User: The target is a DUF2531 family protein from Stenotrophomonas koreensis.

Target sequence: MGMIGSWLLLAAVAAADTQWQPPPAELRGVWFQQDPEQLQCQRLLQARDPWEHEGSVLIGALWIDDRVLHNWADYGEGDIHQVVRSVQVSPTQWQLEVSVGIDTLPDLEQDSSFPLWLSLADGVLVWHEQTGQRYTRAWQRCSDLPPRPDGN

Starting minibinder: DVEVLDYDEFWERFSARFAGYVRTRAEEHNRARAARRFHFLQRHSNLSFDEVIDENEAEIIAEIEA

This is the structural model for those sequences.
Amino acid sequence: MGMIGSWLLLAAVAAADTQWQPPPAELRGVWFQQDPEQLQCQRLLQARDPWEHEGSVLIGALWIDDRVLHNWADYGEGDIHQVVRSVQVSPTQWQLEVSVGIDTLPDLEQDSSFPLWLSLADGVLVWHEQTGQRYTRAWQRCSDLPPRPDGN
Amino acid sequence: DVEVLDYDEFWERFSARFAGYVRTRAEEHNRARAARRFHFLQRHSNLSFDEVIDENEAEIIAEIEA
């Protein structure tokens, strides 16, 4: 029961001032859905400037940095997740609670949260939304995060 | 069991279903936003594509036309 006790203590402290937590450092990077030839990843790796054409080589990527988990759409839009709560349950498994904004950062007061389970094995990230329909996707790591055009 | 559509498949069906409500660039953008929102709703429910659309049609149209 030590993890449960530690979680309760952390929850009590966090309840005083709810803030977003960074996504797990081990998961940060650019990921694409698994496919045998990894064509989306190859296009990104071969791009001289991934930000040309409004970042079109990033379309369909899962972008994880120290602020968001972002399912990348046209123009840098898409589903943008921020972490409400994070528990690492093993060296390769995380149980998160996330809130999601569609084309924007989520609003903690208006956007509901949901359980998101992440597991990592052999370069494959399994993204499992623990919800009614149990939406699961597998992602392959492509690269570290390219620097944003403004230097970030 | 209800099959959760991949986003590309959802978008193909959603965009076609509401093509008649899109006349401006703002409405094009609003339809794309609505599609992502209602794809999220489908995969966090036990509803089929048709059920999501039928239950939310008025809200979807209002969002597109806003």

Reply: Everything said here about structures and binding comes from computational prediction, not from measurement.

User: What does L5K/R36K/R43H do to the binder?

Reply: It is predicted to bind worse, and no reliable pose emerges. In the parent sequence, the best design so far, R36 of helix 2 forms salt bridges with the target's E77 and D103, and R43 with its D79 and E129. L5 only grazes target R137. Lysine is shorter than arginine and histidine is mostly uncharged, so weaker charge pairing is plausible, but no substitution is isolated.

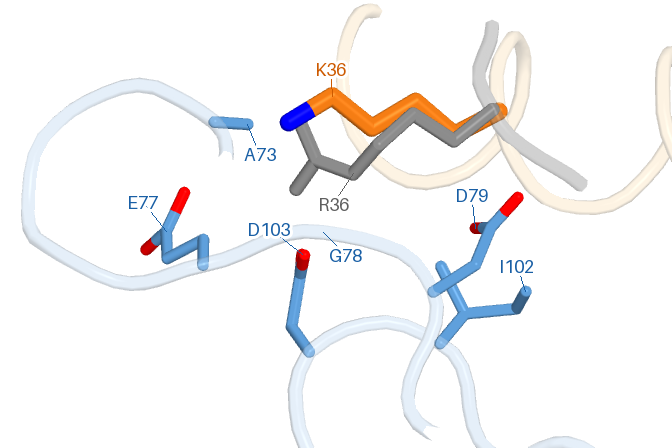
Close-up of R36K near target E77, G78 and D103, with the old side chain gray, the new one orange and target residues blue. Dashes in these pictures mark polar contacts in a single prediction; only those that persist from model to model count as bonds in the text.

User: What about H29W/Q42L/S45N?

Reply: This comes out behind in the prediction. In the parent sequence, H29 lightly touches the target's E77, while Q42 and the loop residue S45 make backbone hydrogen bonds to target Q133. Such bonds could survive new side chains, so these contacts do not explain why the variant cannot be placed with confidence.

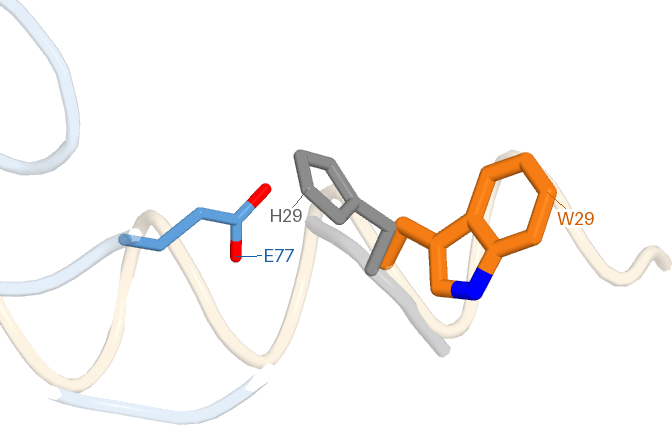
Close-up of H29W with target E77.

User: And Y7Q alone?

Reply: Predicted binding is about the same, so the parent sequence stays. Y7, in helix 1, has no steady target contact, and glutamine only brushes the target's Y135. Binder H29 settles against target E77, while R43 loses its backbone hydrogen bond to target T131.

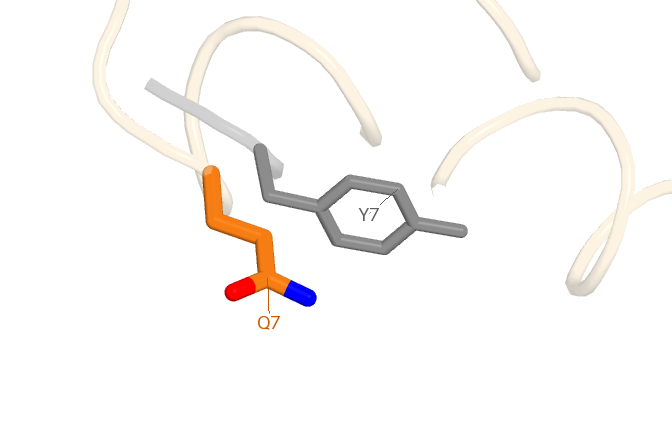
Close-up of Y7Q, with no target residue near enough to draw.

User: How does E3K/R37L/L47F fare?

Reply: It is predicted to diminish binding and leaves the pose uncertain. In the parent sequence, E3 and R37 just reach the target's Q133 and I102, respectively, and the backbone of loop residue L47 hydrogen-bonds to Q133. These modest contacts do not reveal a cause.

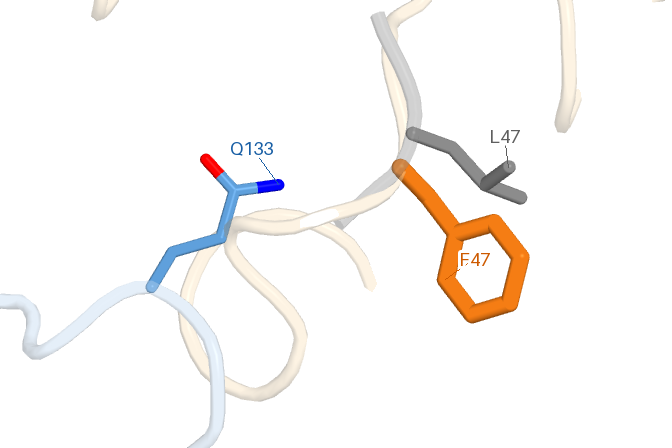
Close-up of L47F with target Q133.

User: Suppose the step is Q42M/R43I/S45D.

Reply: That variant is predicted to bind worse, with no dependable placement. Isoleucine cannot reproduce R43's salt bridges to the target's D79 and E129, and S45D adds negative charge near this acidic region. Either could contribute, as could disturbing the backbone bonds from positions 42 and 45 to target Q133.

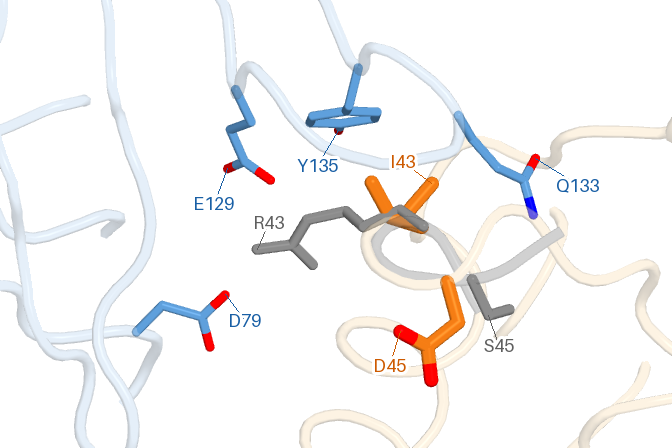
Close-up of R43I/S45D with target D79, E129, Q133 and Y135.

User: What happens with I61L?

Reply: The prediction is essentially level, and the substitution is not kept. Position 61, in helix 3, makes no lasting target contact with either of these similar hydrophobic side chains. Elsewhere, H29 gains contact with target E77, and D6 loses its salt bridge to target R137.

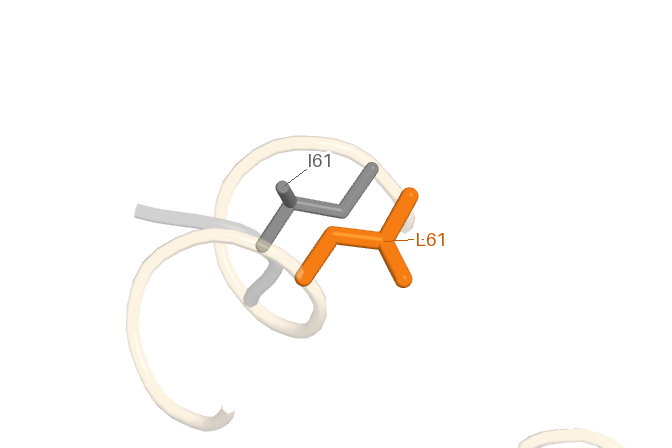
Close-up of I61L, with no target residue in drawing range.

User: What about Y7Q/R37M/Q42F?

Reply: This comes out ahead in the prediction and becomes the parent sequence. M37 rests against the target's I102, which arginine only grazes. F42 keeps the backbone bond to target Q133 and now also lies against that residue. Q7 brushes target Y135 and R137, while the contacts of V4 with Y135 and D6 with R137 disappear. Added nonpolar contact may help, but the credit cannot be divided, beyond noting that Y7Q alone makes little difference.

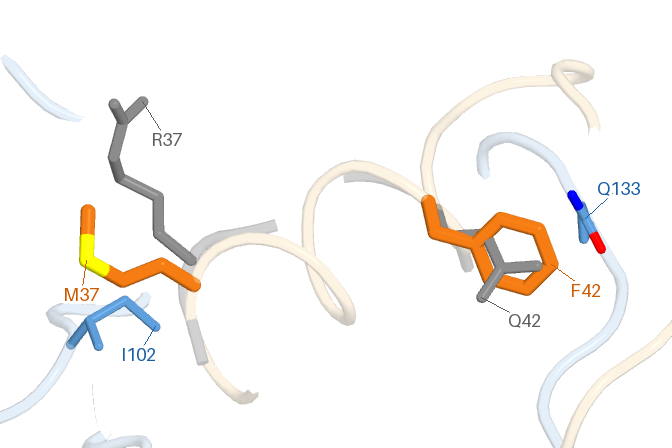
Close-up of Q42F/R37M with target I102 and Q133.

User: What does D6T do?

Reply: It is predicted to boost binding and is carried forward. D6, in the N-terminal loop, has no steady contact in the parent sequence, whereas threonine sits against the target's R137. Binder V4 regains target Y135, and Q7 hydrogen-bonds to target D79, although H29 loses target Y75. The small, uncharged side chain seems to seat this end of the binder better.

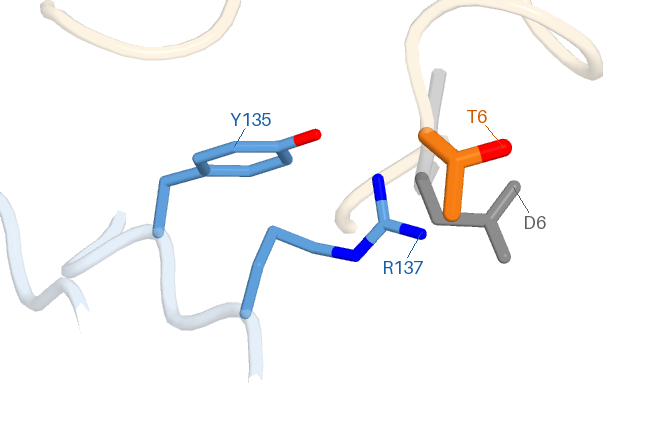
Close-up of D6T with target Y135 and R137.

User: And its neighbor, L5Q?

Reply: L5Q is predicted to bind worse. Leucine only skims the target's Y135, and glutamine makes no steady contact. More tellingly, V4 comes away from target Q133 and Y135, and T6 from target R137, despite a new salt bridge between binder D8 and R137. Leucine may help position the loop for its neighbors.

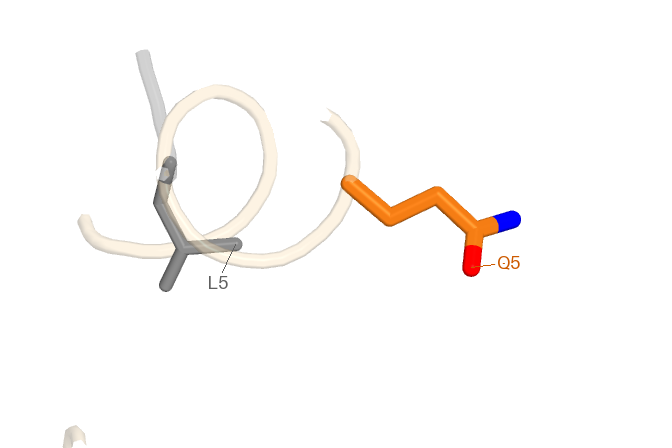
Close-up of L5Q, with no target residue close enough to show.

User: How about F42T/R43F/N46H?

Reply: It falls far behind in the prediction, without a trustworthy pose. The step removes the F42 ring that lies against target Q133, along with the charge that pairs R43 with target D79 and E129. N46 only grazes target G132. A phenylalanine facing those acidic residues is a likely problem, though not an isolated one.

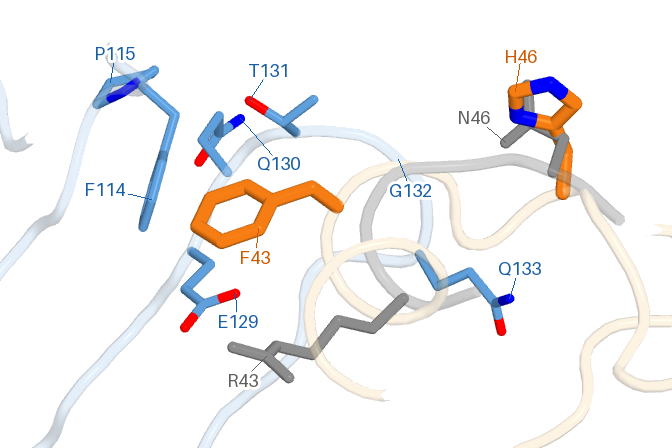
Close-up of R43F/N46H with target F114, E129, T131, G132 and Q133.

User: What is the result of F14L/R31L/M37R?

Reply: The design is predicted to bind better, and all three substitutions enter the parent sequence. Positions 14 and 31 have no steady target contact before or after, and the restored R37 touches target I102 less than methionine does. Elsewhere, R33 gains a salt bridge to target E77, and H29 regains target Y75. The benefit may be indirect, but M37 is evidently dispensable here.

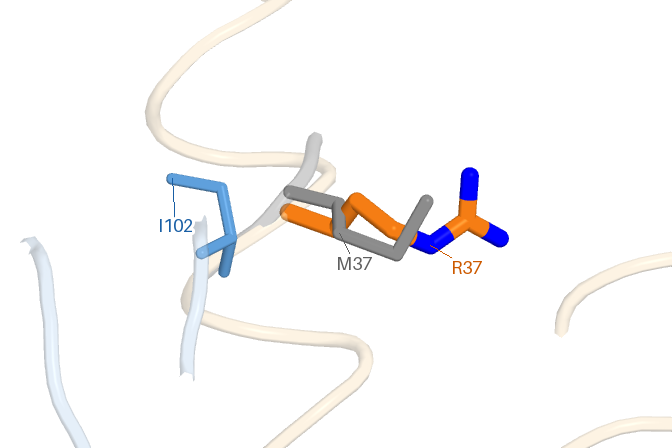
Close-up of M37R with target I102.

User: What about R36H by itself?

Reply: This is predicted to diminish binding sharply, and the binder can no longer be placed reliably. R36 lies against the target's A73 and G78 and forms salt bridges with its E77 and D103. Histidine lacks both the reach and the dependable charge. Since the earlier step containing R36K also falls behind, the site may need arginine's long side chain and broad hydrogen-bonding tip.

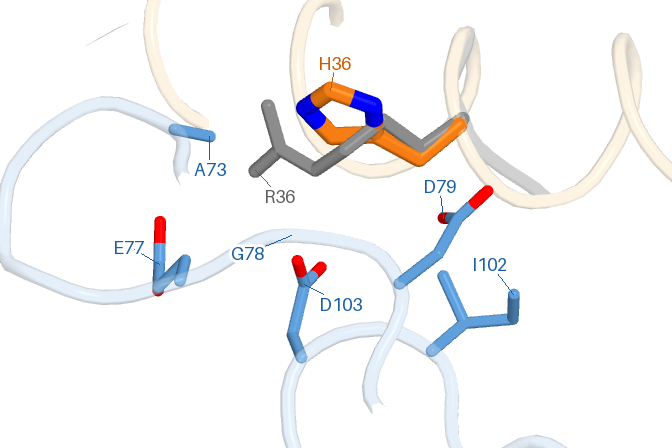
Close-up of R36H with target A73, E77, G78 and D103.

User: How does E63R turn out?

Reply: It comes out ahead in the prediction and is kept. Neither side chain at this helix 3 position steadily touches the target. R37 moves against target I102, while R33 loses some contact with target E77, which hardly explains the gain. A less negative binder might suit the acidic site, but that is only an inference.

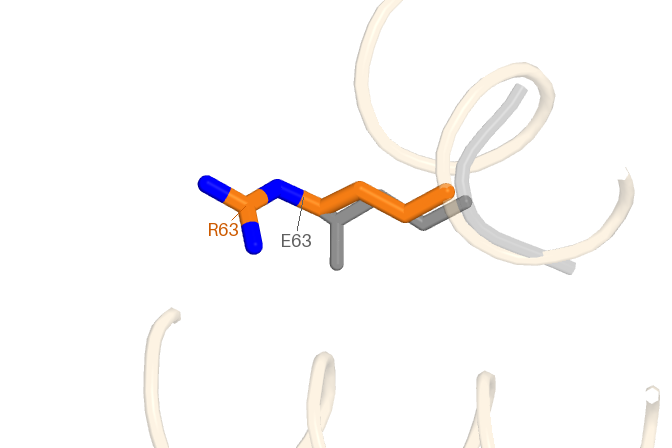
Close-up of E63R, with no target residue near enough to appear.

User: And D8E/H29G/R36I?

Reply: That combination is predicted to bind much worse and yields no credible pose. D8 only brushes the target's Q33, but H29 rests on target Y75 and hydrogen-bonds to target E77, which glycine cannot do. Glycine also tends to destabilize helices. Isoleucine cannot supply R36's salt bridges, echoing R36H, though the other substitutions may share responsibility.

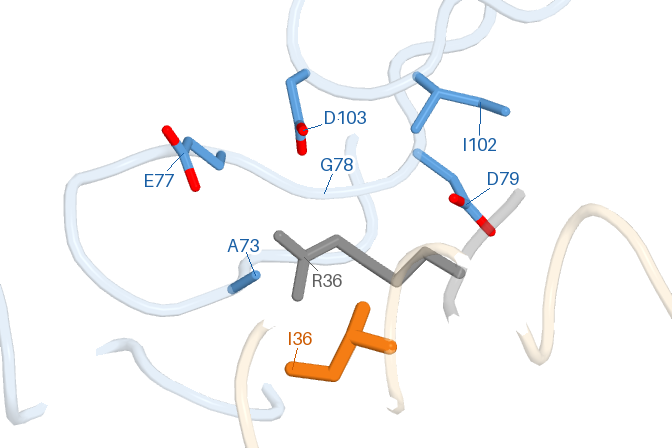
Close-up of R36I with target A73, E77, G78 and D103.

User: What does R43A do?

Reply: Binding is predicted to be far worse. Alanine keeps the backbone hydrogen bond to the target's Q133, but loses the salt bridges to its D79 and E129 and the close contact with E129 and Y135. Binder H39 also leaves Y135. This isolates the side chain's contribution and suggests that its charge and length matter, consistent with the histidine, isoleucine and phenylalanine variants.

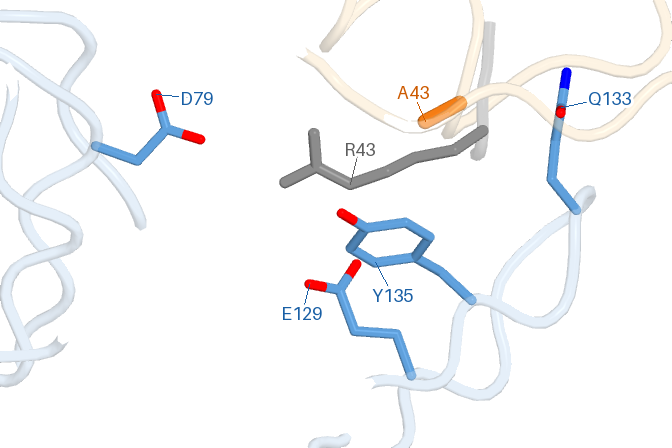
Close-up of R43A with target D79, E129, Q133 and Y135.

User: What about V4Q/Q7Y/H39Y?

Reply: It comes out well behind in the prediction. V4's snug fit against target Q133 and Y135 gives way to glancing contacts. Y7 loses glutamine's hydrogen bonds to target N71 and D79, and Y39 only skims Y135, where histidine sits closely. L47's backbone bond to Q133 goes too. Larger side chains may fit poorly here, but their effects cannot be separated.

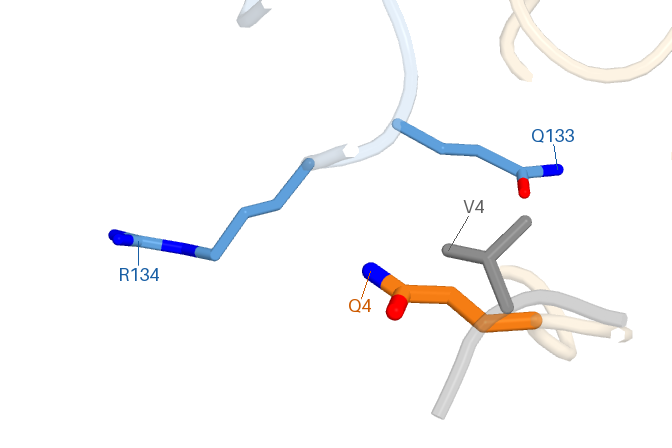
Close-up of V4Q with target Q133 and R134.

User: How does F42H/R43S/H44R compare?

Reply: It is predicted to diminish binding greatly, leaving the pose unresolved. Besides replacing F42 and R43, it removes H44, which nestles against the target's F114 and T131 and hydrogen-bonds to its E129. An arginine one position along does not rescue the design, perhaps because the helix points it in another direction.

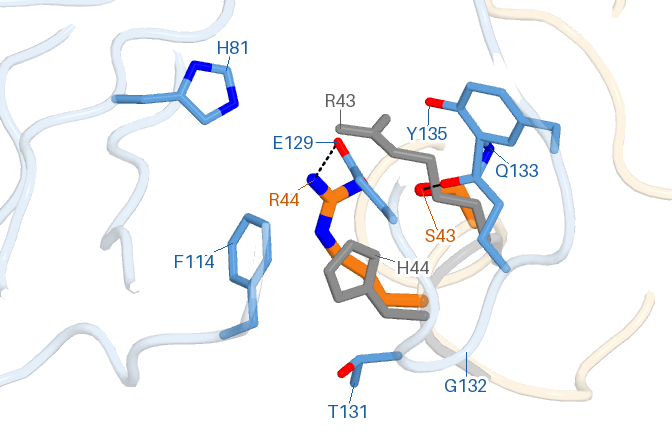
Close-up of R43S/H44R with target D79's neighborhood represented by H81, F114, E129, T131 and Y135.

User: And L5G/R33L/R43H?

Reply: This is predicted to bind far worse, with no convincing placement. Leucine cannot make R33's salt bridges to target E77 and D103, and histidine is a poor stand-in for R43 at target D79 and E129. Glycine may also loosen the N-terminal loop, where L5 grazes target Y135. R33's own share is not isolated.

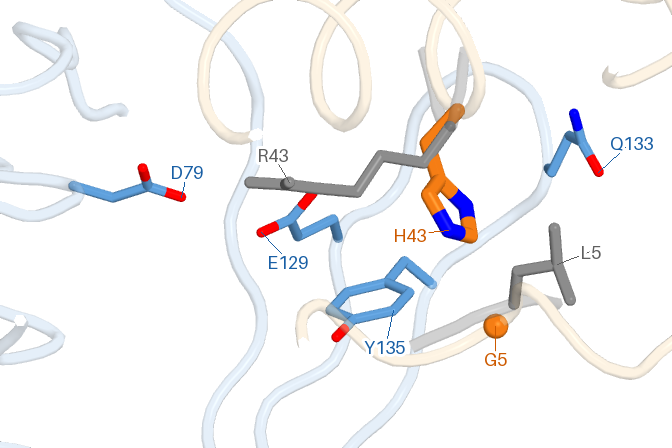
Close-up of R43H/L5G with target D79, E129, Q133 and Y135.

User: Which design is best overall?

Reply: The parent sequence after E63R, which carries D6T/Y7Q/F14L/R31L/Q42F/E63R relative to the start. It is predicted to bind far better than the starting design, with a confidently modelled interface.

Final sequence: DVEVLTQDEFWERLSARFAGYVRTRAEEHNLARAARRFHFLFRHSNLSFDEVIDENEAEIIARIEA

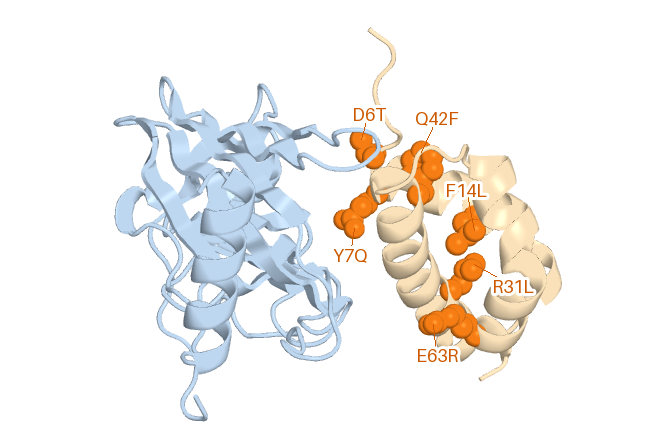
The whole final complex, with the target pale blue, the binder pale orange and side chains that differ from the start as orange spheres.

User: What does this target want from a binder?

Reply: Above all, the predictions favor arginines on helix 2 facing the target's acidic residues: R36 for E77 and D103, and R43 for D79 and E129. Single substitutions support both. R33 also pairs with E77 and D103, though it is never changed alone.

Around them, the modelled interface has binder F40, itself never varied, covering the target's V100, I102 and F114. Histidines combine ring contact with hydrogen bonding: H29 at target Y75 and E77, and H44 at target F114 and E129. Binder H39 rests on target Y135, and F42 on target Q133, which also takes backbone bonds from binder positions 42, 43 and 47.

Near the N-terminus, the predictions favor compact V4 and T6 against target Y135 and R137, leucine between them, and polar Q7 reaching target N71 and D79. They argue against shorter or uncharged side chains at 36 and 43, against glutamine at 5 and, less certainly, against added bulk at 4, 7 and 39.